# A minibinder on the sheet of a gene transfer agent protein

The binder covers a patch of β-sheet, and a little of the adjoining loops, on a gene transfer agent protein from Hyphomicrobiales. The patch offers exposed backbone, nonpolar side chains and scattered charges. Every structure and binding effect described here is a computational prediction, with no measurement behind it.

Target sequence: MSHPSAELQTTILGALTADAALTKLLGGPKIFDRVPERASFPYLTLGRTAVIDWSTGTEDGAEHILTLHVWAKGGSKQETYEIMDKIAGRLNDASLPLETHRLVNLRLQFAEARQEPDSPAYHGILRFRAVTEPLAS

Starting binder: DTKVRISSKDPDDDWEKLFRRLAKALRRAGLPFDGVLGPDSISVEFPDSVSLSAISEFFRRFMDANR

Backbone model:
């Protein structure tokens, strides 16, 4: 059985990369699971993920706590929030295809943007919770 | 048993530090666990005596506190 976290991360990154409004705001398909050495701002990265797996019981499933980061420099606070709004709009309550699992729900938990001290850079954080179940035969 | 795995591909993550914080927080919460530190992840197993709701609430809070 494929690990449900890998399937979920792949489909999330794929859905975001395919979103025309989001990629226009980013200036390209700049959605990464590993930060490139010289990535140009703005861009989006996948942060830490926690997977809580209860599949040894009578009801198989997993809870996922996912973090997405928005990195902007030289942009406005408005630009950062616009990017975050597009991410939230695309993912909250989304139906996303998985290969060996079903996405039961995907919900935004919080979104927060901060300006670093002594820097024009903005950093946005979005936290999502998801539940997956193995596909029923 | 409930299994929890925290992972990322961010090379700047300090997994040893995060593991120490996690272990301390779990002990203070009174949640018995068996943890394993990996090069880019942490794995934790909980006995069946620990409810899923307690584990879920703990990790939600822990992840929020540790971005």
């Amino acid at each position: 059985m494929s690990h449900p976290s890998a399937e979920l991360q792949t489909t999330i990154l794929g859905a975001l990369t395919a979103d025309a409004a989001l990629t226009k705001l980013l200036g390209g398909p700049k959605i990464f699971d590993r930060v490139p050495e010289r990535a140009s701002f703005p861009y989006l990265t996948l942060g830490r993920t926690a997977v809580i797996d209860w599949s040894t019981g009578t009801e198989d499933g997993a809870e996922h706590i996912l973090t997405l980061h928005v990195w902007a420099k030289g942009g406005s606070k408005q630009e950062t929030y616009e990017i975050m709004d597009k991410i939230a709009g695309r993912l909250n309550d989304a139906s996303l295809p998985l290969e060996t699992h079903r996405l039961v729900n995907l919900r935004l938990q919080f979104a927060e943007a901060r300006q670093e001290p002594d820097s024009p850079a903005y950093h946005g954080i979005l936290r999502f919770r998801a539940v997956t179940e193995p596909l029923a035969s | 048993d409930t299994k929890v795995r925290i992972s990322s591909k961010d090379p700047d993550d300090d997994w040893e530090k995060l593991f120490r914080r996690l272990a301390k927080a779990l002990r203070r919460a009174g949640l018995p666990f068996d943890g394993v530190l990996g090069p880019d992840s942490i794995s934790v197993e909980f006995p069946d005596s620990v409810s899923l709701s307690a584990i879920s609430e703990f990790f939600r809070r822990f992840m929020d506190a540790n971005r």

The binder's first strand pairs with target Thr49, Val51 and Asp53, and the following loop reaches target Asp33 and Arg48. Its second helix lies across the sheet from target Trp54 to Arg127. Each candidate is made from, and compared with, the parent, the best design so far.

## The first strand and the chain ends

Bearing histidine in place of Arg5 and leucine in place of Ile6, the binder has essentially unchanged predicted affinity. Position 5 still bonds to target Val51 through its backbone, and leucine rests on target Ala50 as isoleucine does. Binder Ser7 adds hydrogen bonding to target Thr49 without evident benefit, and the parent stays.

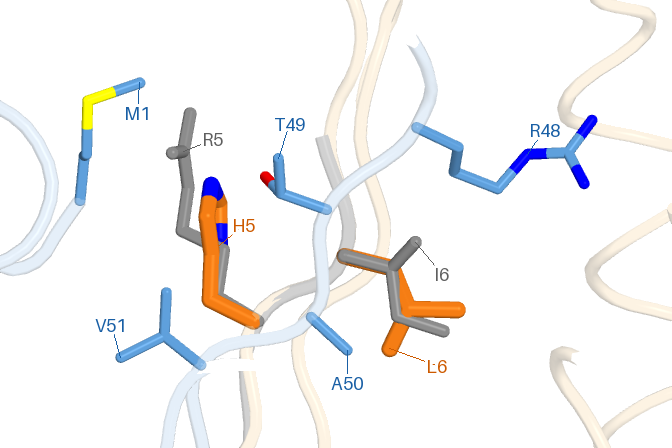
Histidine in place of Arg5 and leucine in place of Ile6 near target Ala50 and Val51, with old side chains gray, new ones orange and target residues blue. Only one of the repeated predictions is pictured each time, with dashes for its possible hydrogen bonds; some don't hold up in repeat predictions, and the text doesn't count them.

Versus the parent, the candidate with glutamate in place of Asp1 and leucine in place of Asn66 is predicted to be a far weaker binder. It has no reliable modelled position. In the parent, Asp1 only grazes target Asp53 and Asn66 makes a backbone hydrogen bond with target Arg48, which does little to explain so large a loss.

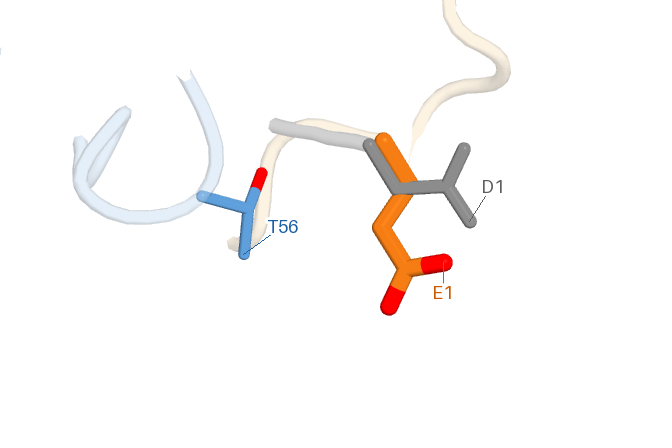
Glutamate in place of Asp1 near target Thr56, overlaid on the parent's pose.

With serine in place of Val4 and methionine in place of Lys9, predicted binding strength shrinks sharply. No convincing complex emerges. Serine is a poor substitute for valine's nonpolar contact with target Ile52, and methionine cannot form lysine's salt bridge to target Asp33. Either change could contribute.

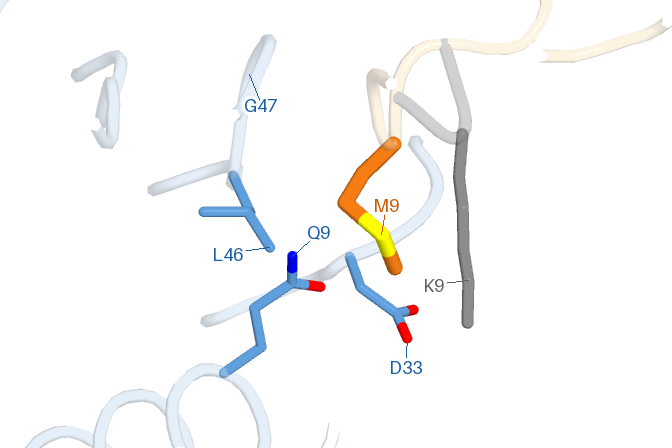
Methionine in place of Lys9 near target Asp33, Leu46 and Gly47, overlaid on the parent's pose.

## The second helix and the neighbouring strand

Bearing phenylalanine in place of Leu52 and glutamate in place of Asp64, the binder is expected to bind less strongly. The ring extends leucine's contact with target Trp54 to target Ile52 and Glu63. Glutamate, however, loses aspartate's salt bridge to target Arg127 and its contact with target Phe110, suggesting that length matters here as well as charge.

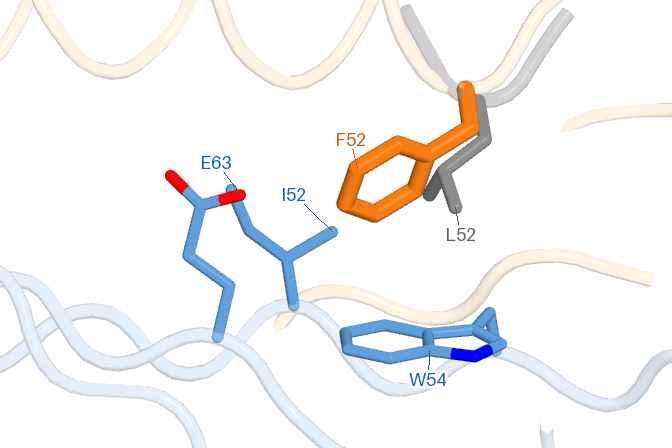
Phenylalanine in place of Leu52 beside target Ile52, Trp54 and Glu63.

Against the parent, the candidate with glutamine in place of Asp64 and tyrosine in place of Arg67 is much the weaker binder in prediction. Its placement is uncertain. Neutral glutamine cannot keep the salt bridge to target Arg127, while tyrosine replaces a flexible side chain that lies against target Ile125. Their effects cannot be separated.

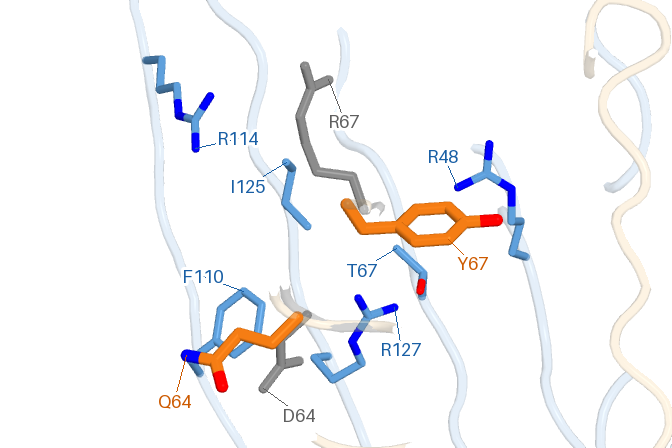
Glutamine in place of Asp64 and tyrosine in place of Arg67 near target Phe110, Ile125 and Arg127, overlaid on the parent's pose.

With arginine in place of Lys3 and phenylalanine in place of Asp13, computed affinity falls steeply. Again no dependable complex is found. Lys3 pairs with target Asp53 through backbone atoms that arginine shares. Phenylalanine removes a salt bridge to target Arg48 and adds a bulky ring to a loop, but the cause remains unresolved.

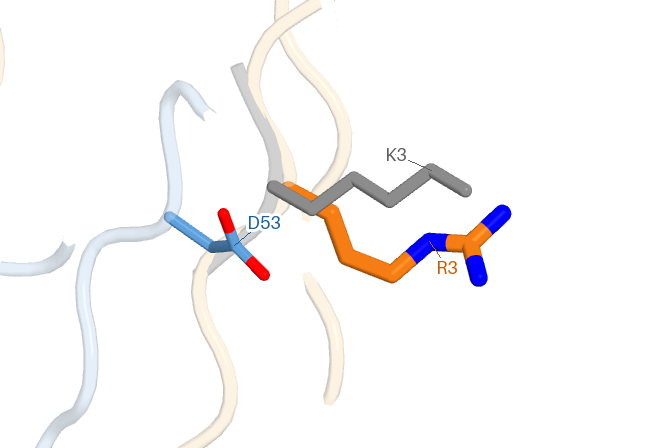
Arginine in place of Lys3 beside target Asp53, overlaid on the parent's pose.

Carrying tyrosine in place of both Asp1 and Met63, the binder is predicted to bind far less strongly. Position 1 remains peripheral, brushing target Ser55. Tyr63 keeps methionine's contacts with target Arg48, Thr49, Ala50 and Ile65, and even adds hydrogen bonds to the target backbone. The contacts do not explain the loss, though a rigid ring may fit this site less easily than flexible methionine.

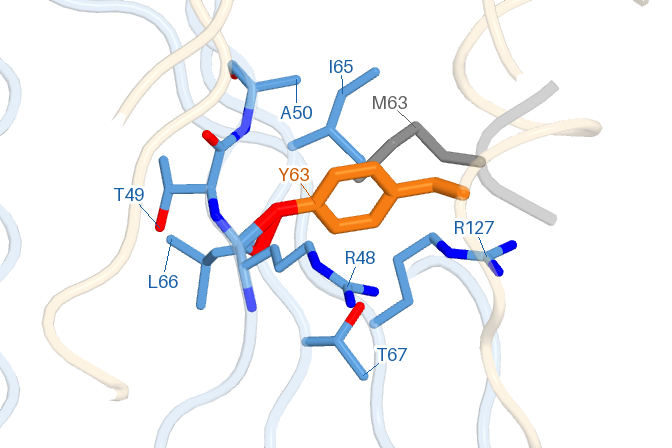
Tyrosine in place of Met63 among target Arg48, Thr49, Ala50 and Ile65.

## Side chains of the strand and both helices

Versus the parent, the candidate with tryptophan in place of Arg5 and valine in place of Leu18 is the weaker binder by computation. Tryptophan preserves the backbone pairing and reaches target His3 and Pro4, while the shorter valine nearly loses touch with target Arg48. The added aromatic contact brings no net gain in this pair.

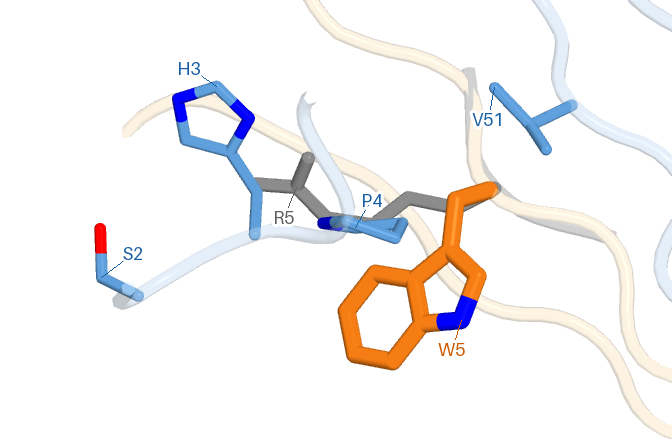
Tryptophan in place of Arg5 near target His3, Pro4 and Val51.

With glutamine in place of Arg5 and leucine in place of Ile6, predicted binding strength persists. The backbone bond to target Val51 and the contact with target Ala50 both survive, so the pairing seems not to need arginine's charge. The parent is retained.

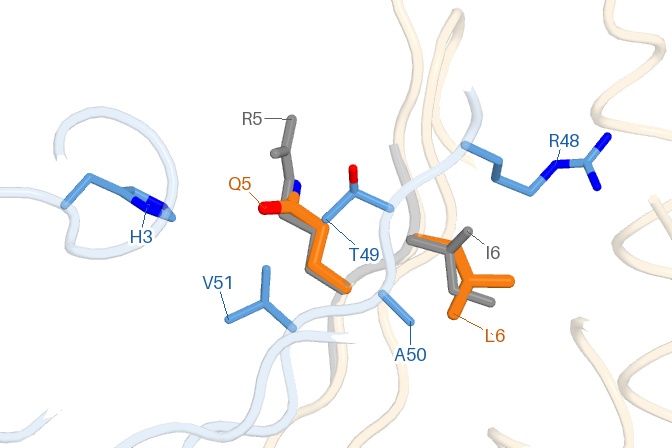
Glutamine in place of Arg5 and leucine in place of Ile6 beside target Ala50 and Val51.

Bearing methionine in place of Leu18 and aspartate in place of Leu52, the binder has about the same modelled affinity. Methionine takes over the contact with target Arg48, and aspartate still lies against target Trp54. That position apparently tolerates a charge, but neither substitution is kept.

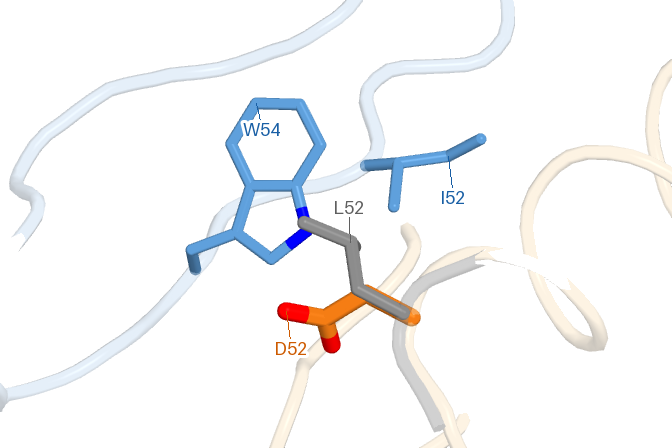
Aspartate in place of Leu52 beside target Ile52 and Trp54.

## The loop after the strand and its surroundings

Versus the parent, the candidate with proline in place of Asp1 and aspartate in place of Ser8 is probably the stronger binder. Position 1 gains a backbone hydrogen bond with target Thr56. Where serine simply rests on target Arg48, aspartate also contacts target Gly47 and hydrogen-bonds to the arginine's backbone. Binder Ile6 now meets that arginine too, and Ser7 gains a bond to target Thr49. Both ends of the strand appear better secured, and this candidate becomes the parent.

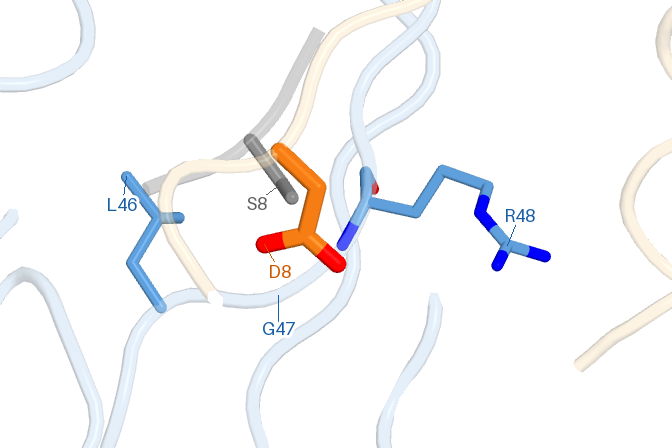
Aspartate in place of Ser8 beside target Leu46, Gly47 and Arg48.

With serine in place of Asp10 and lysine in place of Phe59, expected binding strength drops greatly. No trustworthy complex is obtained. Asp10 only skims target Val35, and Phe59 target Ile52 and Ile65. A charge near those nonpolar residues may be costly, or may disturb the binder's own packing.

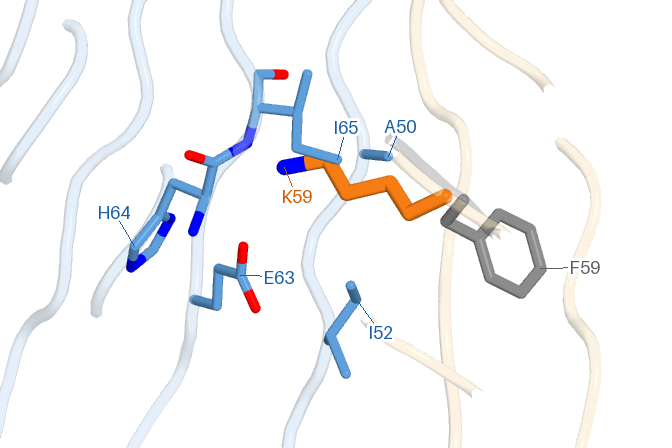
Lysine in place of Phe59 near target Ile52 and Ile65, overlaid on the parent's pose.

Bearing lysine in place of Ile6 and valine in place of Asp8, the binder is predicted to bind much less strongly. It cannot be placed with confidence. Both original residues touch target Arg48. Lysine would bring a like charge toward it, and valine has no side-chain group for hydrogen bonding, so both are plausible causes.

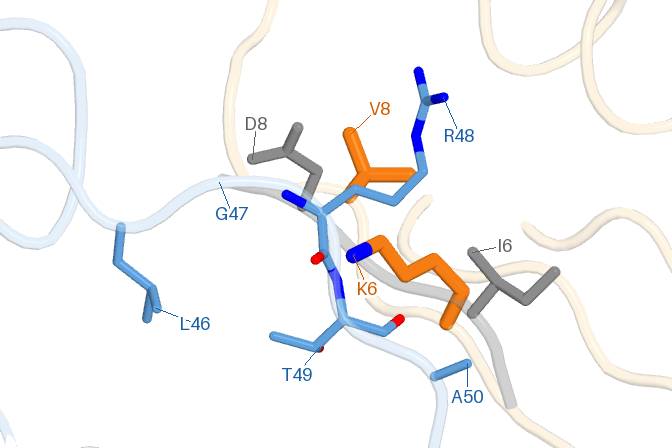
Lysine in place of Ile6 and valine in place of Asp8 near target Gly47 and Arg48, overlaid on the parent's pose.

Compared with the parent, the candidate with methionine in place of Arg5 and glutamate in place of Asp10 is probably the weaker binder. Pairing with target Val51 holds, and glutamate only brushes target Val35 and His69. Binder Ser7 loses a hydrogen bond to target Thr49 and Lys9 its salt bridge to target Asp33, so the harm may be indirect.

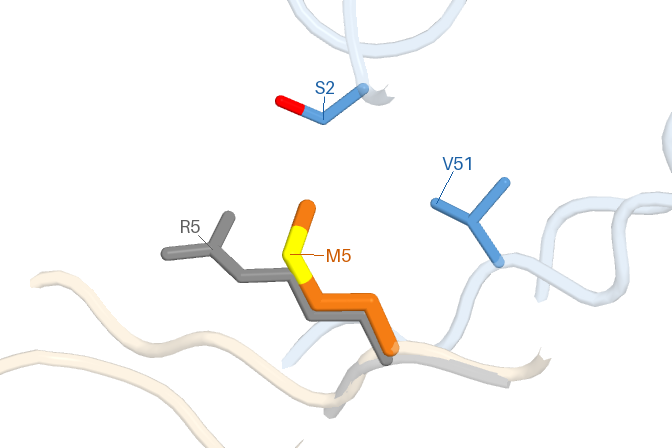
Methionine in place of Arg5 near target Ser2 and Val51.

With glutamine in place of Leu18 and glycine in place of Asp64, computed binding strength shrinks. Glutamine scarcely reaches target Arg48, and glycine gives up the contact with target Phe110 and the salt bridge to target Arg127. Binder Asp8 gains a salt bridge to target Arg48, but Asp13 and Asn66 lose their bonds to it, and Ser7 loses a bond to target Thr49.

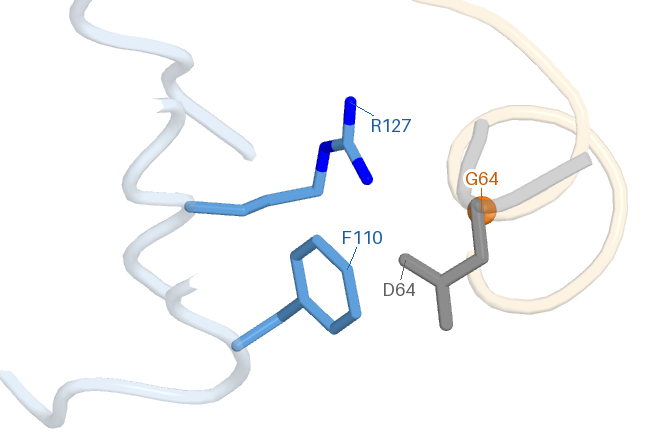
Glycine in place of Asp64 near target Phe110 and Arg127.

Carrying asparagine in place of Asp8 and isoleucine in place of Phe59, the binder is predicted to bind about as strongly. Asparagine stays against target Gly47 and Arg48 without aspartate's hydrogen bond, while isoleucine makes firmer contact with target Ile52. The effects may offset each other or both be small, and the parent stands.

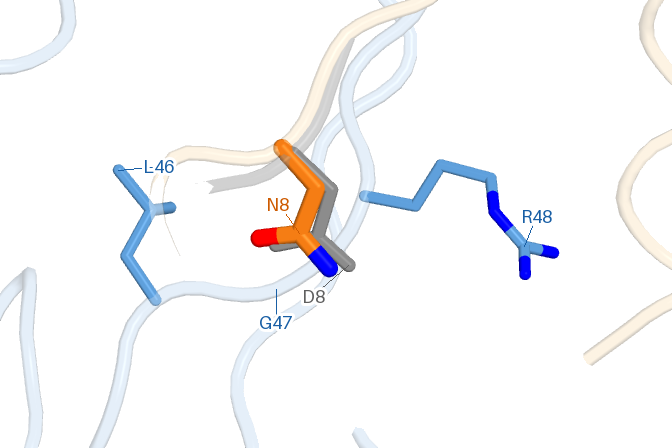
Asparagine in place of Asp8 beside target Gly47 and Arg48.

Versus the parent, the candidate with proline in place of Lys9 and valine in place of Asp13 is predicted to be the stronger binder. Proline gives up the salt bridge to target Asp33 but lies against it and target Leu46 and Gly47. Valine hardly reaches target Arg48, whose salt bridge passes to binder Asp8. Broader packing and a stiffer loop may outweigh the losses, which include a bond from binder Ser7 to target Thr49. This candidate becomes the parent.

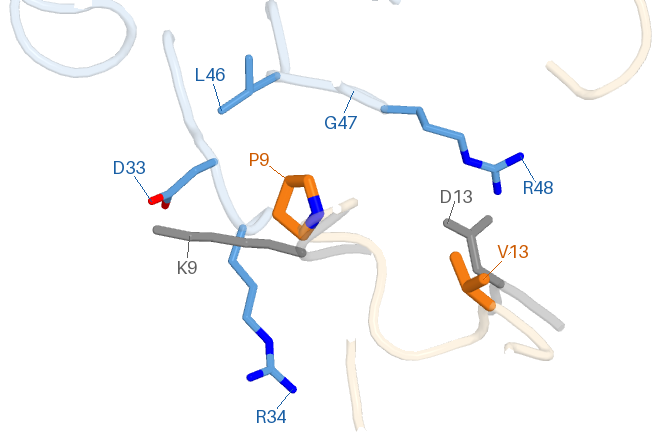
Proline in place of Lys9 and valine in place of Asp13 near target Asp33, Leu46, Gly47 and Arg48.

## The paired backbone and the first helix

With glycine in place of Arg5 and isoleucine in place of Leu18, predicted binding strength holds steady. Position 5 pairs with target Val51 even without a side chain. Leu18 is only marginally in contact with target Arg48 in this parent, as is isoleucine. Neither substitution is kept.

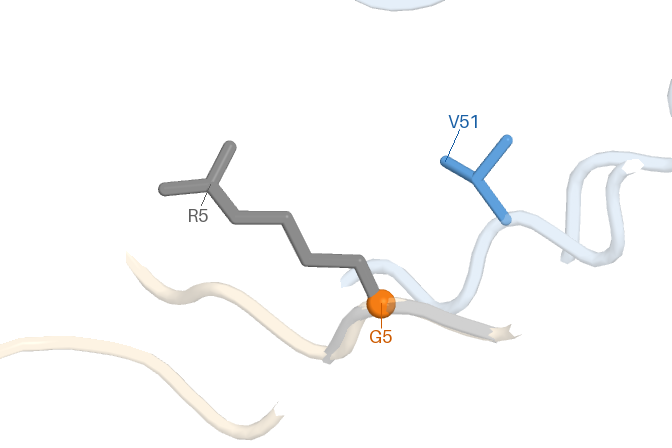
Glycine in place of Arg5 opposite target Val51.

Bearing serine in place of Lys3 and methionine in place of Leu18, the binder is expected to bind with much the same strength. Serine keeps the backbone bond to target Asp53, and methionine restores contact with target Arg48 to no clear advantage. The parent stays.

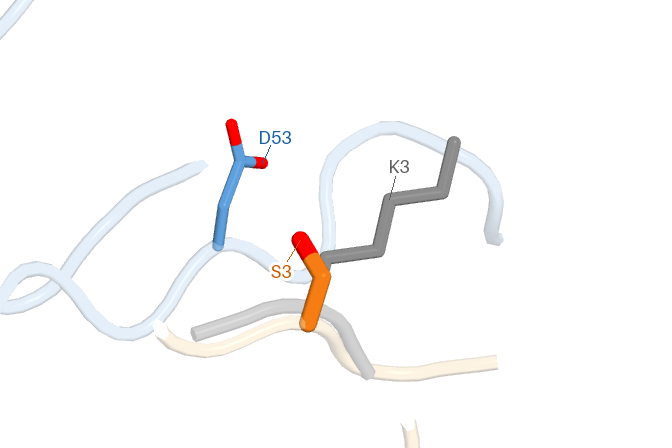
Serine in place of Lys3 opposite target Asp53.

## The interface as a whole

The best design carries proline in place of Asp1, aspartate in place of Ser8, proline in place of Lys9 and valine in place of Asp13. Its interface is modelled with confidence, and it is predicted to bind more strongly than the starting binder.

Final binder: PTKVRISDPDPDVDWEKLFRRLAKALRRAGLPFDGVLGPDSISVEFPDSVSLSAISEFFRRFMDANR

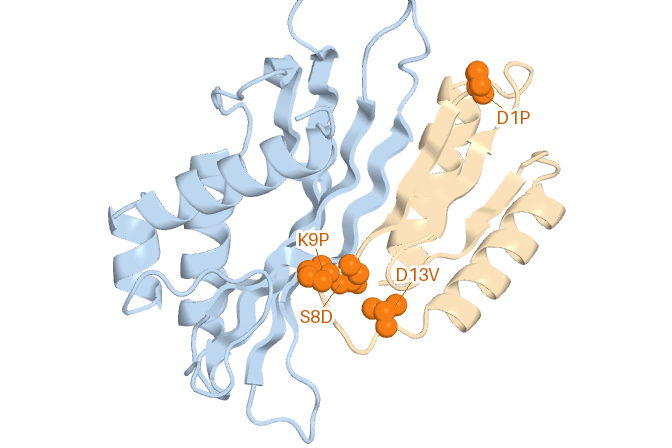
The final complex, with the target pale blue, the binder pale orange and side chains that differ from the start as orange spheres.

The predictions favor a binder strand whose positions 3, 5 and 7 pair with the backbone of target Asp53, Val51 and Thr49. Side chains at 3 and 5 have some freedom, while 4 and 6 appear best kept nonpolar. In the loop, the favored combination is aspartate at 8 facing target Arg48, with asparagine tolerated, proline at 9 against target Leu46 and Gly47, and valine at 13.

On the second helix, the predictions favor a nonpolar residue at 59, methionine at 63 and aspartate at 64 to pair with target Arg127. Every candidate that replaces Asp64 fares worse. Other changes to avoid are lysine at 6 or 59, serine at 4, and aromatic rings at 13 or 63. Because the substitutions all come in pairs, each of these preferences remains an inference.